Mutating an antibody Fv against a colicin D immunity protein domain

The target is a colicin D immunity protein domain-containing protein from Sphingobacterium, possibly just one domain of it. The site comprises helical surfaces and an adjoining loop.

Target sequence: MVDLKKVQEDYLLLLQLVQSEMAMNTSVESLFNYLKSKEGHFTHFDQNFNSKDLLEFIRTVNRYADEFLFSDQNNAQIRKLMNSIYENLG

Starting Fv: VH: EVQLVESGGGLVKPGGSLKLSCAASGFKFGDYIMSWVRQSPEKRLEWVATIDDEDGSTYYPDSVKGRFTISRDNAKNTLYLQMSSLRSDDTAIYYCTRLFHTSKAFAYWGQGTILTVSS VL: DIVVTQSPKFMSTSAGDRVSITCKARQDISNSLNWYQQKPGQSPKLLIYRASIRRTGVPDRFTGSGSGTDFTLTISSVQSEDVADYFCQQSYSYPFTFGAGTKLELK

Predicted structure:
């Protein structure tokens, strides 16, 4: 059962938080660009939407983010959002 | 939180066999590359096996190739190391590790389980 | 196999001193060098990966530097809790290989 509104809200907040981390640590730029590349898929769900592709995308994001140094302020929230999206899509 | 707990170590005679287990929790086990790393009594670290998350490919150094088999059961969140034809120089602490995906650094380590191979 | 050679083997120092440990790879491994700390009675712990990136929770006094073949771990002001064995390891290609270790002690 997928709560697409929750997924969309969490994705947009995640994108915002990762973007703010770029200002303090440019090494996360590749993660932000990767996240941004799928923004349309998260903001405009349609009836042909294949959740398998988004699940693989978030799985990749989770593994990738495992290596990034996020600020102490945002790290826990970023990881919580990633897990929430993953759980709701899976 | 990520936890890795090894078990199954013990005393084995040369030529014997033993299977180690690693119980994983706190993460989606099937999504991560896993390895075994051992540490000799002289404190030397040696990588001994890796199993890939995507296609299940396995990798071994020549020192254990053909004698050790890494495997995983994603339903049980458990990593295994089947060891056979054991030698005295296999005596070590065996650590279960979870790797960073891109850098392949050994990012998380269990507490280890001790294998002693002695006649 | 890509041999990595670590030096010194032993280091005895005083609290507050700056120390450096070197790791030399036999061939160019780009930035694929990682550093581990192992305190007495504990498992190894990742400190630095990709030559210079500090793992979350690792104090600022630990700095990794270098690329290609020559790498350095620097501790800018040694603390008593830094007494440990330190290992470098290349993750450029299989088989992954470790340096022989450096034992750091306080006088």
């Amino acid at each position: 059962m997928v709560d697409l509104k929750k997924v969309q809200e969490d994705y947009l907040l995640l994108l915002q938080l990762v973007q703010s981390e770029m200002a303090m640590n440019t090494s996360v730029e590749s993660l932000f660009n990767y996240l941004k590349s799928k923004e349309g898929h998260f903001t405009h769900f349609d009836q042909n939407f294949n959740s398998k592709d988004l699940l693989e995308f978030i799985r990749t994001v989770n593994r990738y983010a495992d290596e990034f140094l996020f600020s102490d302020q945002n790290n826990a929230q970023i990881r919580k959002l990633m897990n929430s999206i993953y759980e709701n899509l899976g | 939180e990520v936890q890795l707990v090894e078990s199954g170590g013990g005393l084995v005679k040369p030529g014997g066999s033993l299977k180690l287990s690693c119980a994983a929790s706190g993460f989606k086990f099937g999504d991560y590359i896993m390895s075994w790393v051992r540490q000799s009594p002289e404190k030397r670290l040696e990588w001994v096996a890796t199993i890939d998350d995507e296609d299940g490919s396995t990798y071994y150094p020549d020192s254990v190739k053909g004698r050790f088999t890494i495997s995983r059961d994603n339903a049980k969140n458990t990593l295994y190391l089947q060891m056979s034809s054991l030698r005295s120089d296999d005596t070590a602490i065996y650590y279960c590790t979870r790797l960073f995906h891109t850098s392949k650094a050994f990012a998380y380590w269990g507490q280890g389980t001790i294998l002693t191979v002695s006649s | 196999d890509i041999v990595v050679t670590q030096s010194p083997k032993f280091m005895s120092t005083s609290a507050g001193d700056r120390v450096s440990i070197t790791c030399k790879a036999r061939q160019d491994i780009s930035n694929s060098l990682n550093w581990y700390q192992q305190k007495p009675g504990q498992s190894p712990k990742l400190l630095i990966y990709r030559a210079s990136i500090r793992r979350t929770g690792v104090p600022d006094r630990f700095t990794g530097s270098g690329s290609g073949t020559d790498f350095t771990l620097t501790i800018s002001s040694v603390q008593s809790e830094d007494v440990a064995d330190y290992f470098c390891q290349q993750s450029y290609s299989y088989p992954f290989t470790f340096g022989a270790g450096t034992k750091l002690e306080l006088k």

All structures and binding effects here came from computation rather than experiment. Numbering is sequential along each chain. Antibody residues carry VH or VL, and unprefixed residues are the target's. Each mutant was built on and compared with the best design so far, called the reference.

The first mutant was VH K28F+T102Y, in CDR-H1 and CDR-H3 of a starting Fv with no reliable placement on the target. It ranked higher and became the reference. VH F28 lay against Y86, while VH Y102 packed on R63, Y64 and E67 and hydrogen-bonded to E67 through backbone. Either ring, or both, may have anchored the Fv.

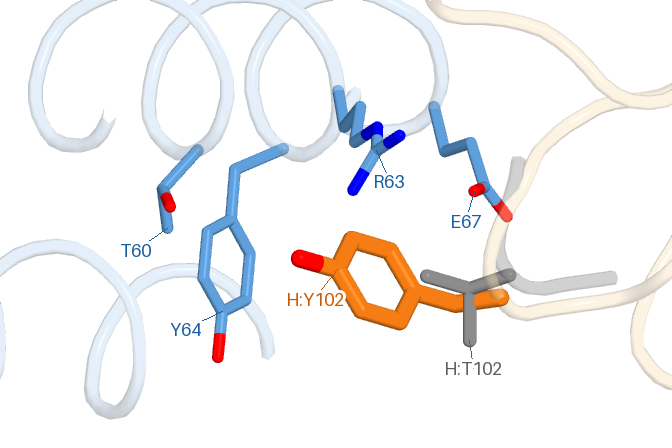
VH T102Y near T60, R63, Y64 and E67, with the old side chain gray, the new one orange and the target blue. Dashes in these pictures mark polar contacts in a single prediction; only those that persist from model to model count as bonds in the text.

Next came VH Y32K+Y102S+S103V. VH Y32 grazed N62, R63 and D66, VH Y102 had the contacts just described, and VH S103 hydrogen-bonded to E67. The mutant ranked far lower. No convincing pose remained, plausibly because two rings and a hydrogen-bonding hydroxyl went at once.

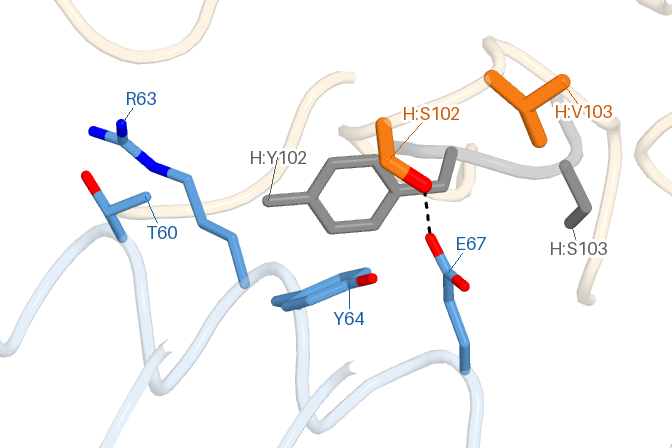
VH Y102S+S103V near R63, Y64 and E67.

VL T56Y changed a CDR-L2 threonine that only brushed L69. It was predicted to be beneficial and was kept. The tyrosine packed on L69, D72 and N75 and hydrogen-bonded to D72, so its extra reach probably let it cover the target's loop.

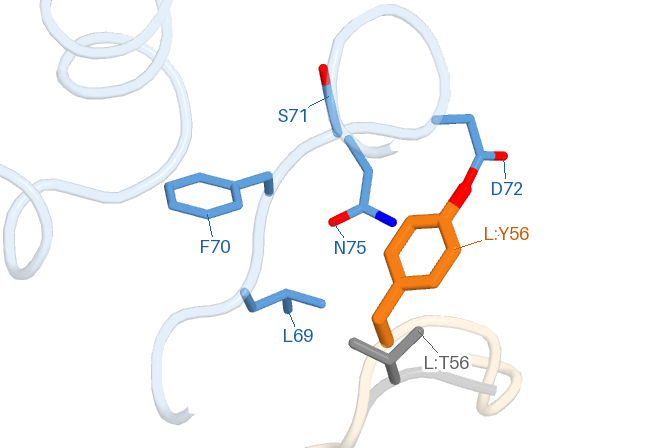
VL T56Y near L69, D72 and N75.

In VH F100W + VL Y49F, the original VH F100 rested on D66 and E67, and framework VL Y49 packed on E67 and hydrogen-bonded to its backbone. This was expected to be a much weaker binder. The tryptophan added a hydrogen bond to D66, but VL F49, lacking a hydroxyl, lost the backbone bond, and VH Y32 no longer packed on R63. Those losses may have outweighed the gain.

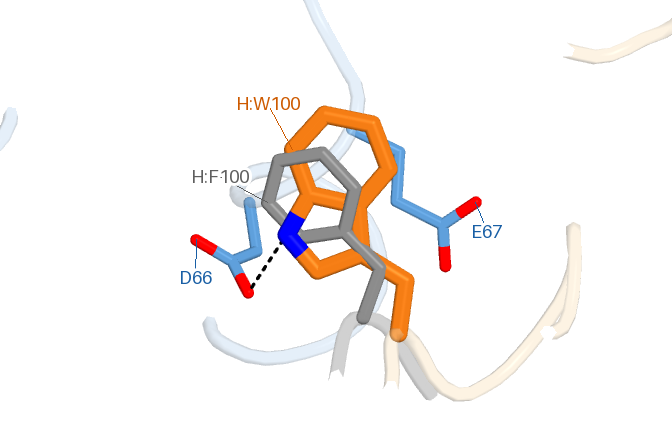
VH F100W beside D66 and E67.

VH Y102K + VL R55V replaced the ring on R63, Y64 and E67 and an arginine at the edge of L69. The pair was far inferior by the score. Lysine kept the backbone bond but packed only on Y64, and valine made no lasting contact. A flexible cation was probably a poor substitute for a ring beside R63.

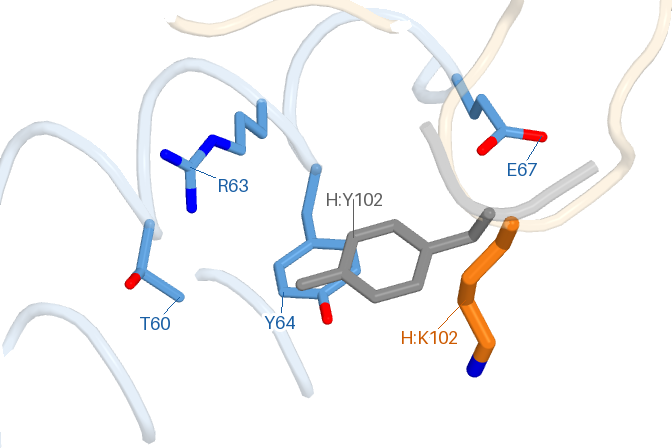
VH Y102K near R63, Y64 and E67.

VH Y32W + VL Y49H exchanged two tyrosines, one on R63 and the other bonded to the E67 backbone. Expected to be a stronger binder, it became the reference. The broader VH W32 covered both R63 and D66, and VH Y108 gained a hydrogen bond to D66. VL H49 retained the backbone bond, suggesting that this position needs a donor, which phenylalanine lacks.

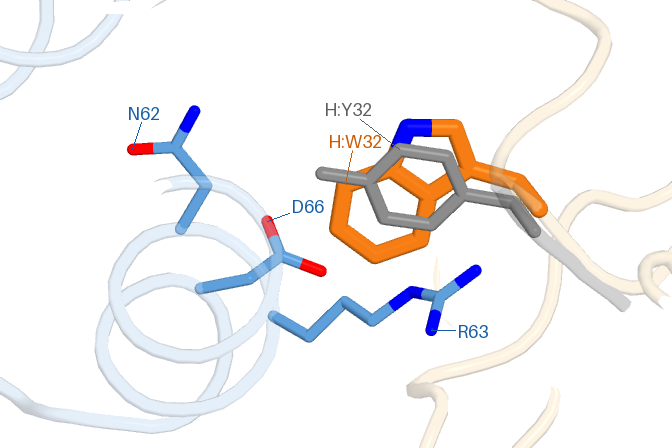
VH Y32W near N62, R63 and D66.

VH Y102F+Y108R removed the hydroxyl from the ring on R63, Y64 and E67 and replaced the tyrosine bonded to D66. The prediction was strongly deleterious, with no dependable pose. Since phenylalanine preserves the ring, the arginine is a suspect, but the two effects could not be separated.

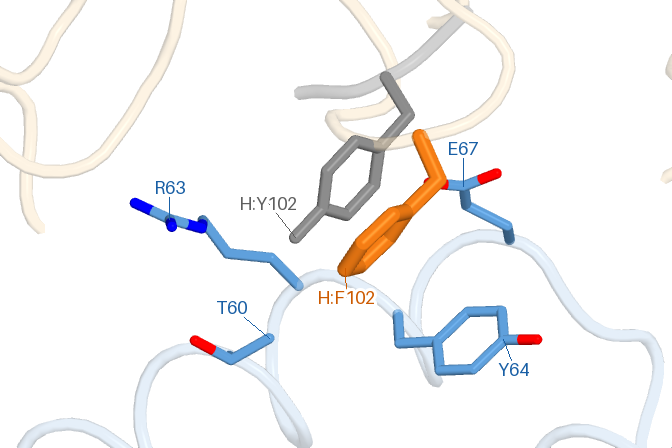
VH Y102F near R63, Y64 and E67.

VH W32S+F100H + VL Y56N altered three aromatics, which touched R63 and D66, D66 and E67, and the L69 to N75 stretch, respectively. It ranked lower. Serine lost contact and histidine packed only on E67. Asparagine traded the D72 bond for bonds to R79 and the F70 backbone, which apparently did not make up for the reduced packing.

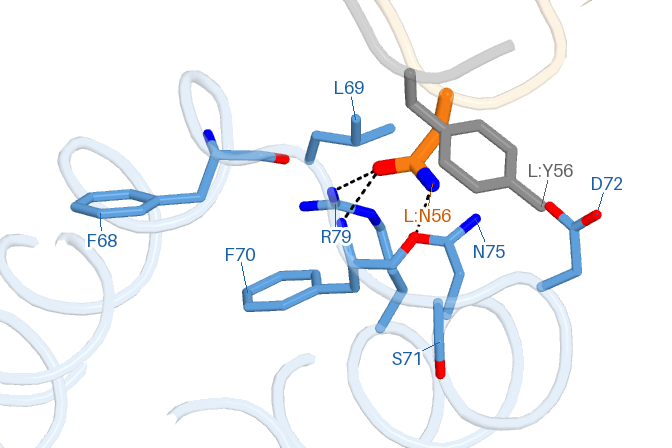
VL Y56N near L69, F70, D72, N75 and R79.

VH Y102T + VL Y56T restored two starting threonines in place of the rings at Y64 and the target's loop. A much weaker binder was predicted. VH T102 hydrogen-bonded to E67 without packing, VL T56 merely skimmed the loop, and VH S103 lost a bond to E67. Polar contacts seemed unable to replace aromatic surface.

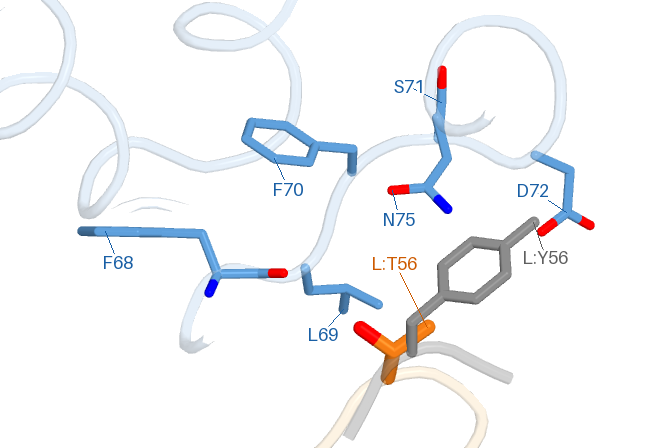
VL Y56T near F68, L69, F70 and D72.

VH W32Y+Y102A shrank the residue on R63 and D66 and the one on R63, Y64 and E67. It ranked far below the reference. VH Y32 packed only on R63 and VH A102 only on Y64. The backbone bond to E67 survived, so lost side-chain coverage was the likelier cause.

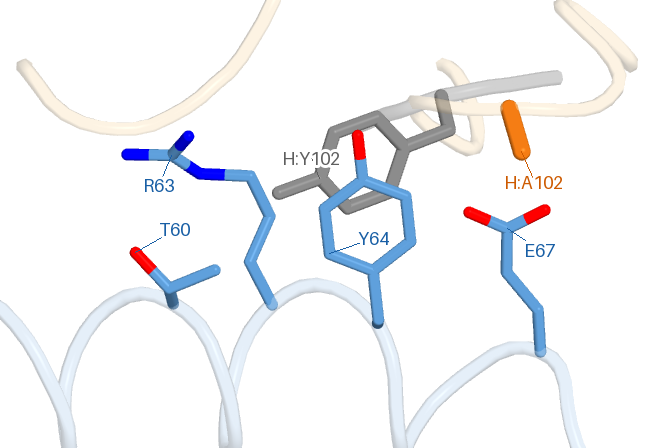
VH Y102A near R63, Y64 and E67.

In VH G30D+F100H+H101Y, the glycine had no stable contact, the phenylalanine lay on D66 and E67, and the histidine packed on R63 with a backbone bond to E67. The mutant was superior by the score and was carried forward. VH H100 kept the packing and added a hydrogen bond to D66, VH Y101 matched the old contacts, and VH D30 stayed clear of the target. VH W32 also reached N62, though VH S103 lost a bond to E67. The D66 bond may have helped, but it was absent in the earlier VH F100H mutant, so context mattered.

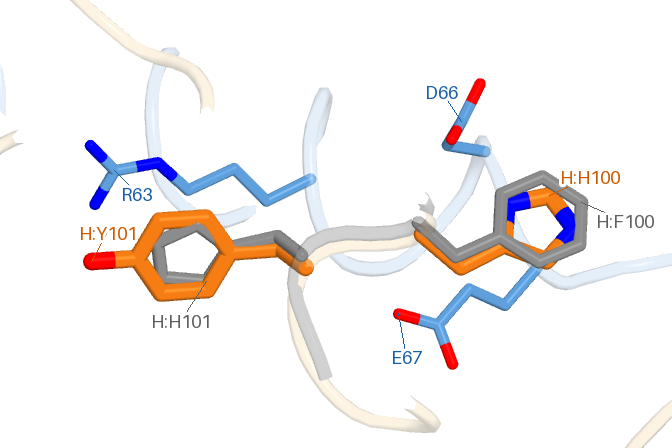
VH F100H+H101Y near R63, D66 and E67.

VH Y102E + VL R54K changed the ring beside E67 and a CDR-L2 arginine lying on L69. It was predicted to be highly deleterious. The Fv had no credible placement, perhaps because glutamate both removed the ring and put negative charge near E67.

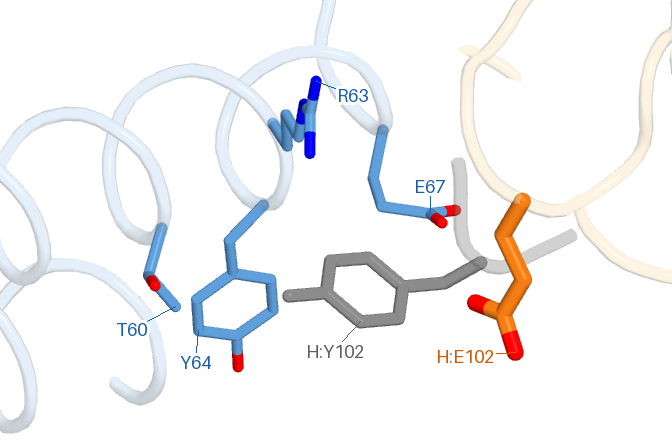
VH Y102E near R63, Y64 and E67.

VH F106M + VL I53T involved a phenylalanine without persistent target contact and an isoleucine that grazed E67. The pair was predicted to be about neutral, and the reference stayed. The new residues were just as peripheral, which probably explains the tolerance, although VH Y108 lost its D66 bond.

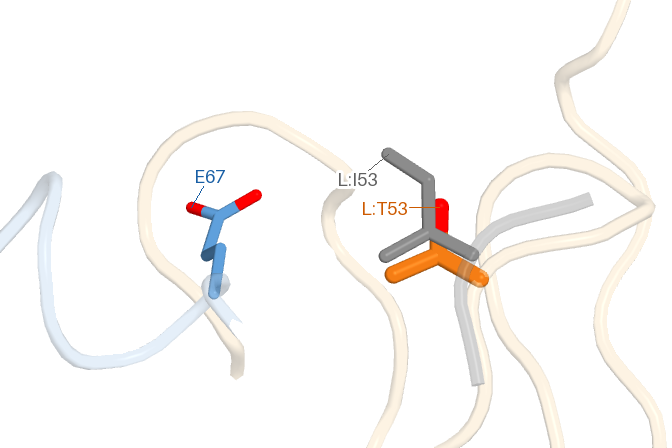
VL I53T beside E67.

VH W32N+R98N replaced the tryptophan across N62, R63 and D66 and a CDR-H3 arginine salt-bridged to D66. It ranked much lower and had no trustworthy pose. Short, neutral asparagines presumably supplied neither the surface nor the charge that suited D66.

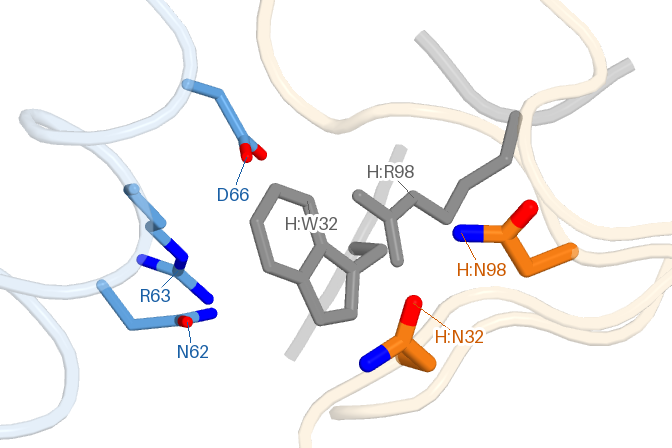
VH W32N+R98N near N62, R63 and D66.

VH W32S+H100N took out the same tryptophan and the histidine bonded to D66. This was expected to be a far weaker binder. Serine lost contact, and asparagine only packed on D66. VH F28 left E87 and picked up R59, N62 and M82, while VH D31 lost its bonds to R63 and Y86, suggesting that CDR-H1 had shifted.

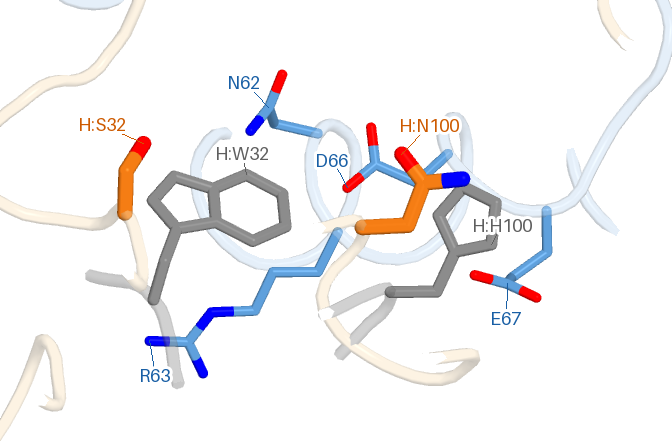
VH W32S+H100N near N62, R63, D66 and E67.

In VH D31F + VL Y56T, the aspartate had touched R59 and hydrogen-bonded to R63 and Y86, and the tyrosine had covered L69, D72 and N75. The mutant was markedly inferior by the score. Phenylalanine packed on L55, I58, R59 and N62 but lost the Y86 bond, VH F28 left E87, and threonine only bonded to the F70 backbone. The added hydrophobic contact apparently could not offset these losses.

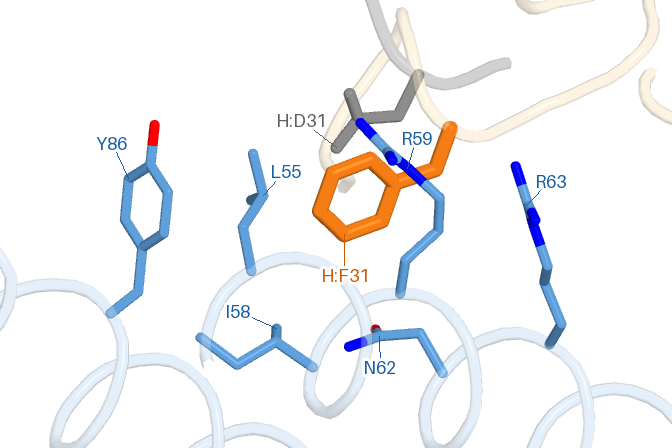
VH D31F near L55, I58, R59, N62 and Y86.

VH F106M alone changed a residue with no regular target contact. It ranked about level with the reference and was not kept. Methionine also stayed off the target, and VH Y108 again lost its D66 bond, implying that this bond contributed little.

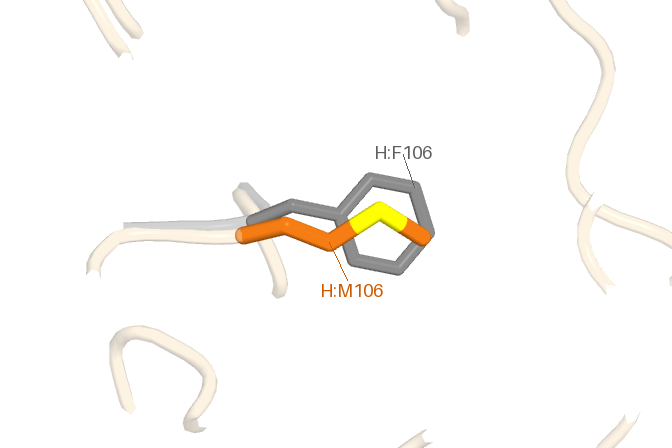
VH F106M, with no target residue close enough to draw.

VH F28P + VL Y56T replaced the rings on Y86 and E87 and on L69, D72 and N75. It was predicted to be deleterious. Proline hardly reached Y86 and threonine packed only on L69, so both edges of the interface thinned. The milder decline suggested that VL Y56T was not solely responsible for the large drops in earlier pairs.

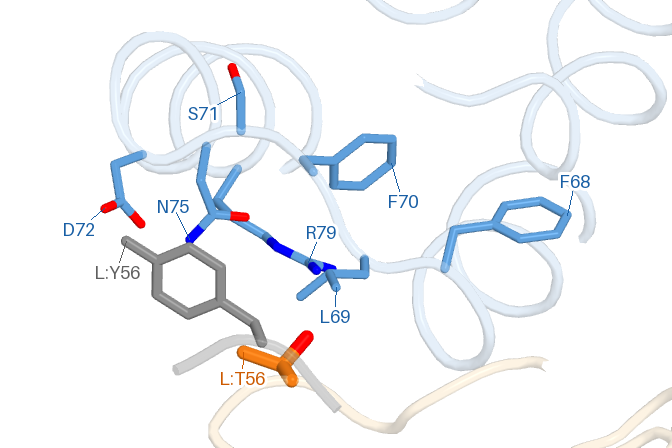
VL Y56T near L69, F70, D72 and N75.

The best design overall carried VH K28F+G30D+Y32W+F100H+H101Y+T102Y and VL Y49H+T56Y. It ranked far above the start and had a confidently modelled interface.

Final Fv: VH: EVQLVESGGGLVKPGGSLKLSCAASGFFFDDWIMSWVRQSPEKRLEWVATIDDEDGSTYYPDSVKGRFTISRDNAKNTLYLQMSSLRSDDTAIYYCTRLHYYSKAFAYWGQGTILTVSS VL: DIVVTQSPKFMSTSAGDRVSITCKARQDISNSLNWYQQKPGQSPKLLIHRASIRRYGVPDRFTGSGSGTDFTLTISSVQSEDVADYFCQQSYSYPFTFGAGTKLELK

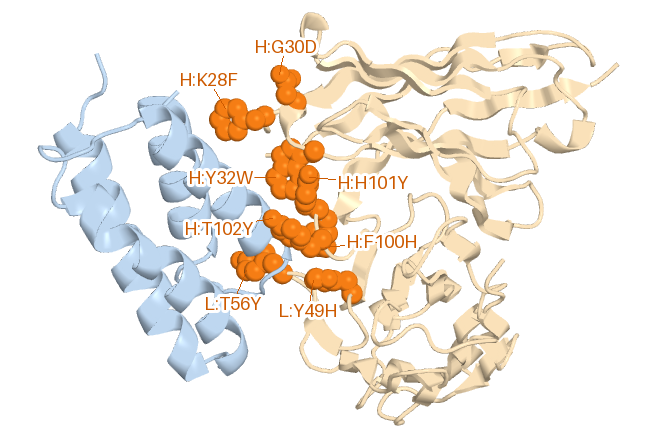
The final complex, with the target pale blue, the Fv pale orange and mutated side chains as orange spheres.

The predictions favor aromatic coverage of the helix bearing R63, Y64, D66 and E67, particularly tryptophan at VH 32 and tyrosine at VH 102, with VH Y101 alongside. They also favor complementary partners for the helix's charges: VH D53 for R63, VH R98 and VH H100 for D66, and VL R50 for E67. Backbone bonds from VH 101 to 103 and a donor at VL 49 further engage E67. At the edges, the models favor VH F28 and VH D31 at Y86, and VL Y56 on L69, D72 and N75.

They disfavor small or charged residues at VH 102, small ones at VH 32 or VL 56, and removing the polar partners at VH 98 or VL 49, while VH 106 and VL 53 appear tolerant. Only VL T56Y and VH F106M were tested alone, so the other preferences are inferred from combinations and modelled contacts.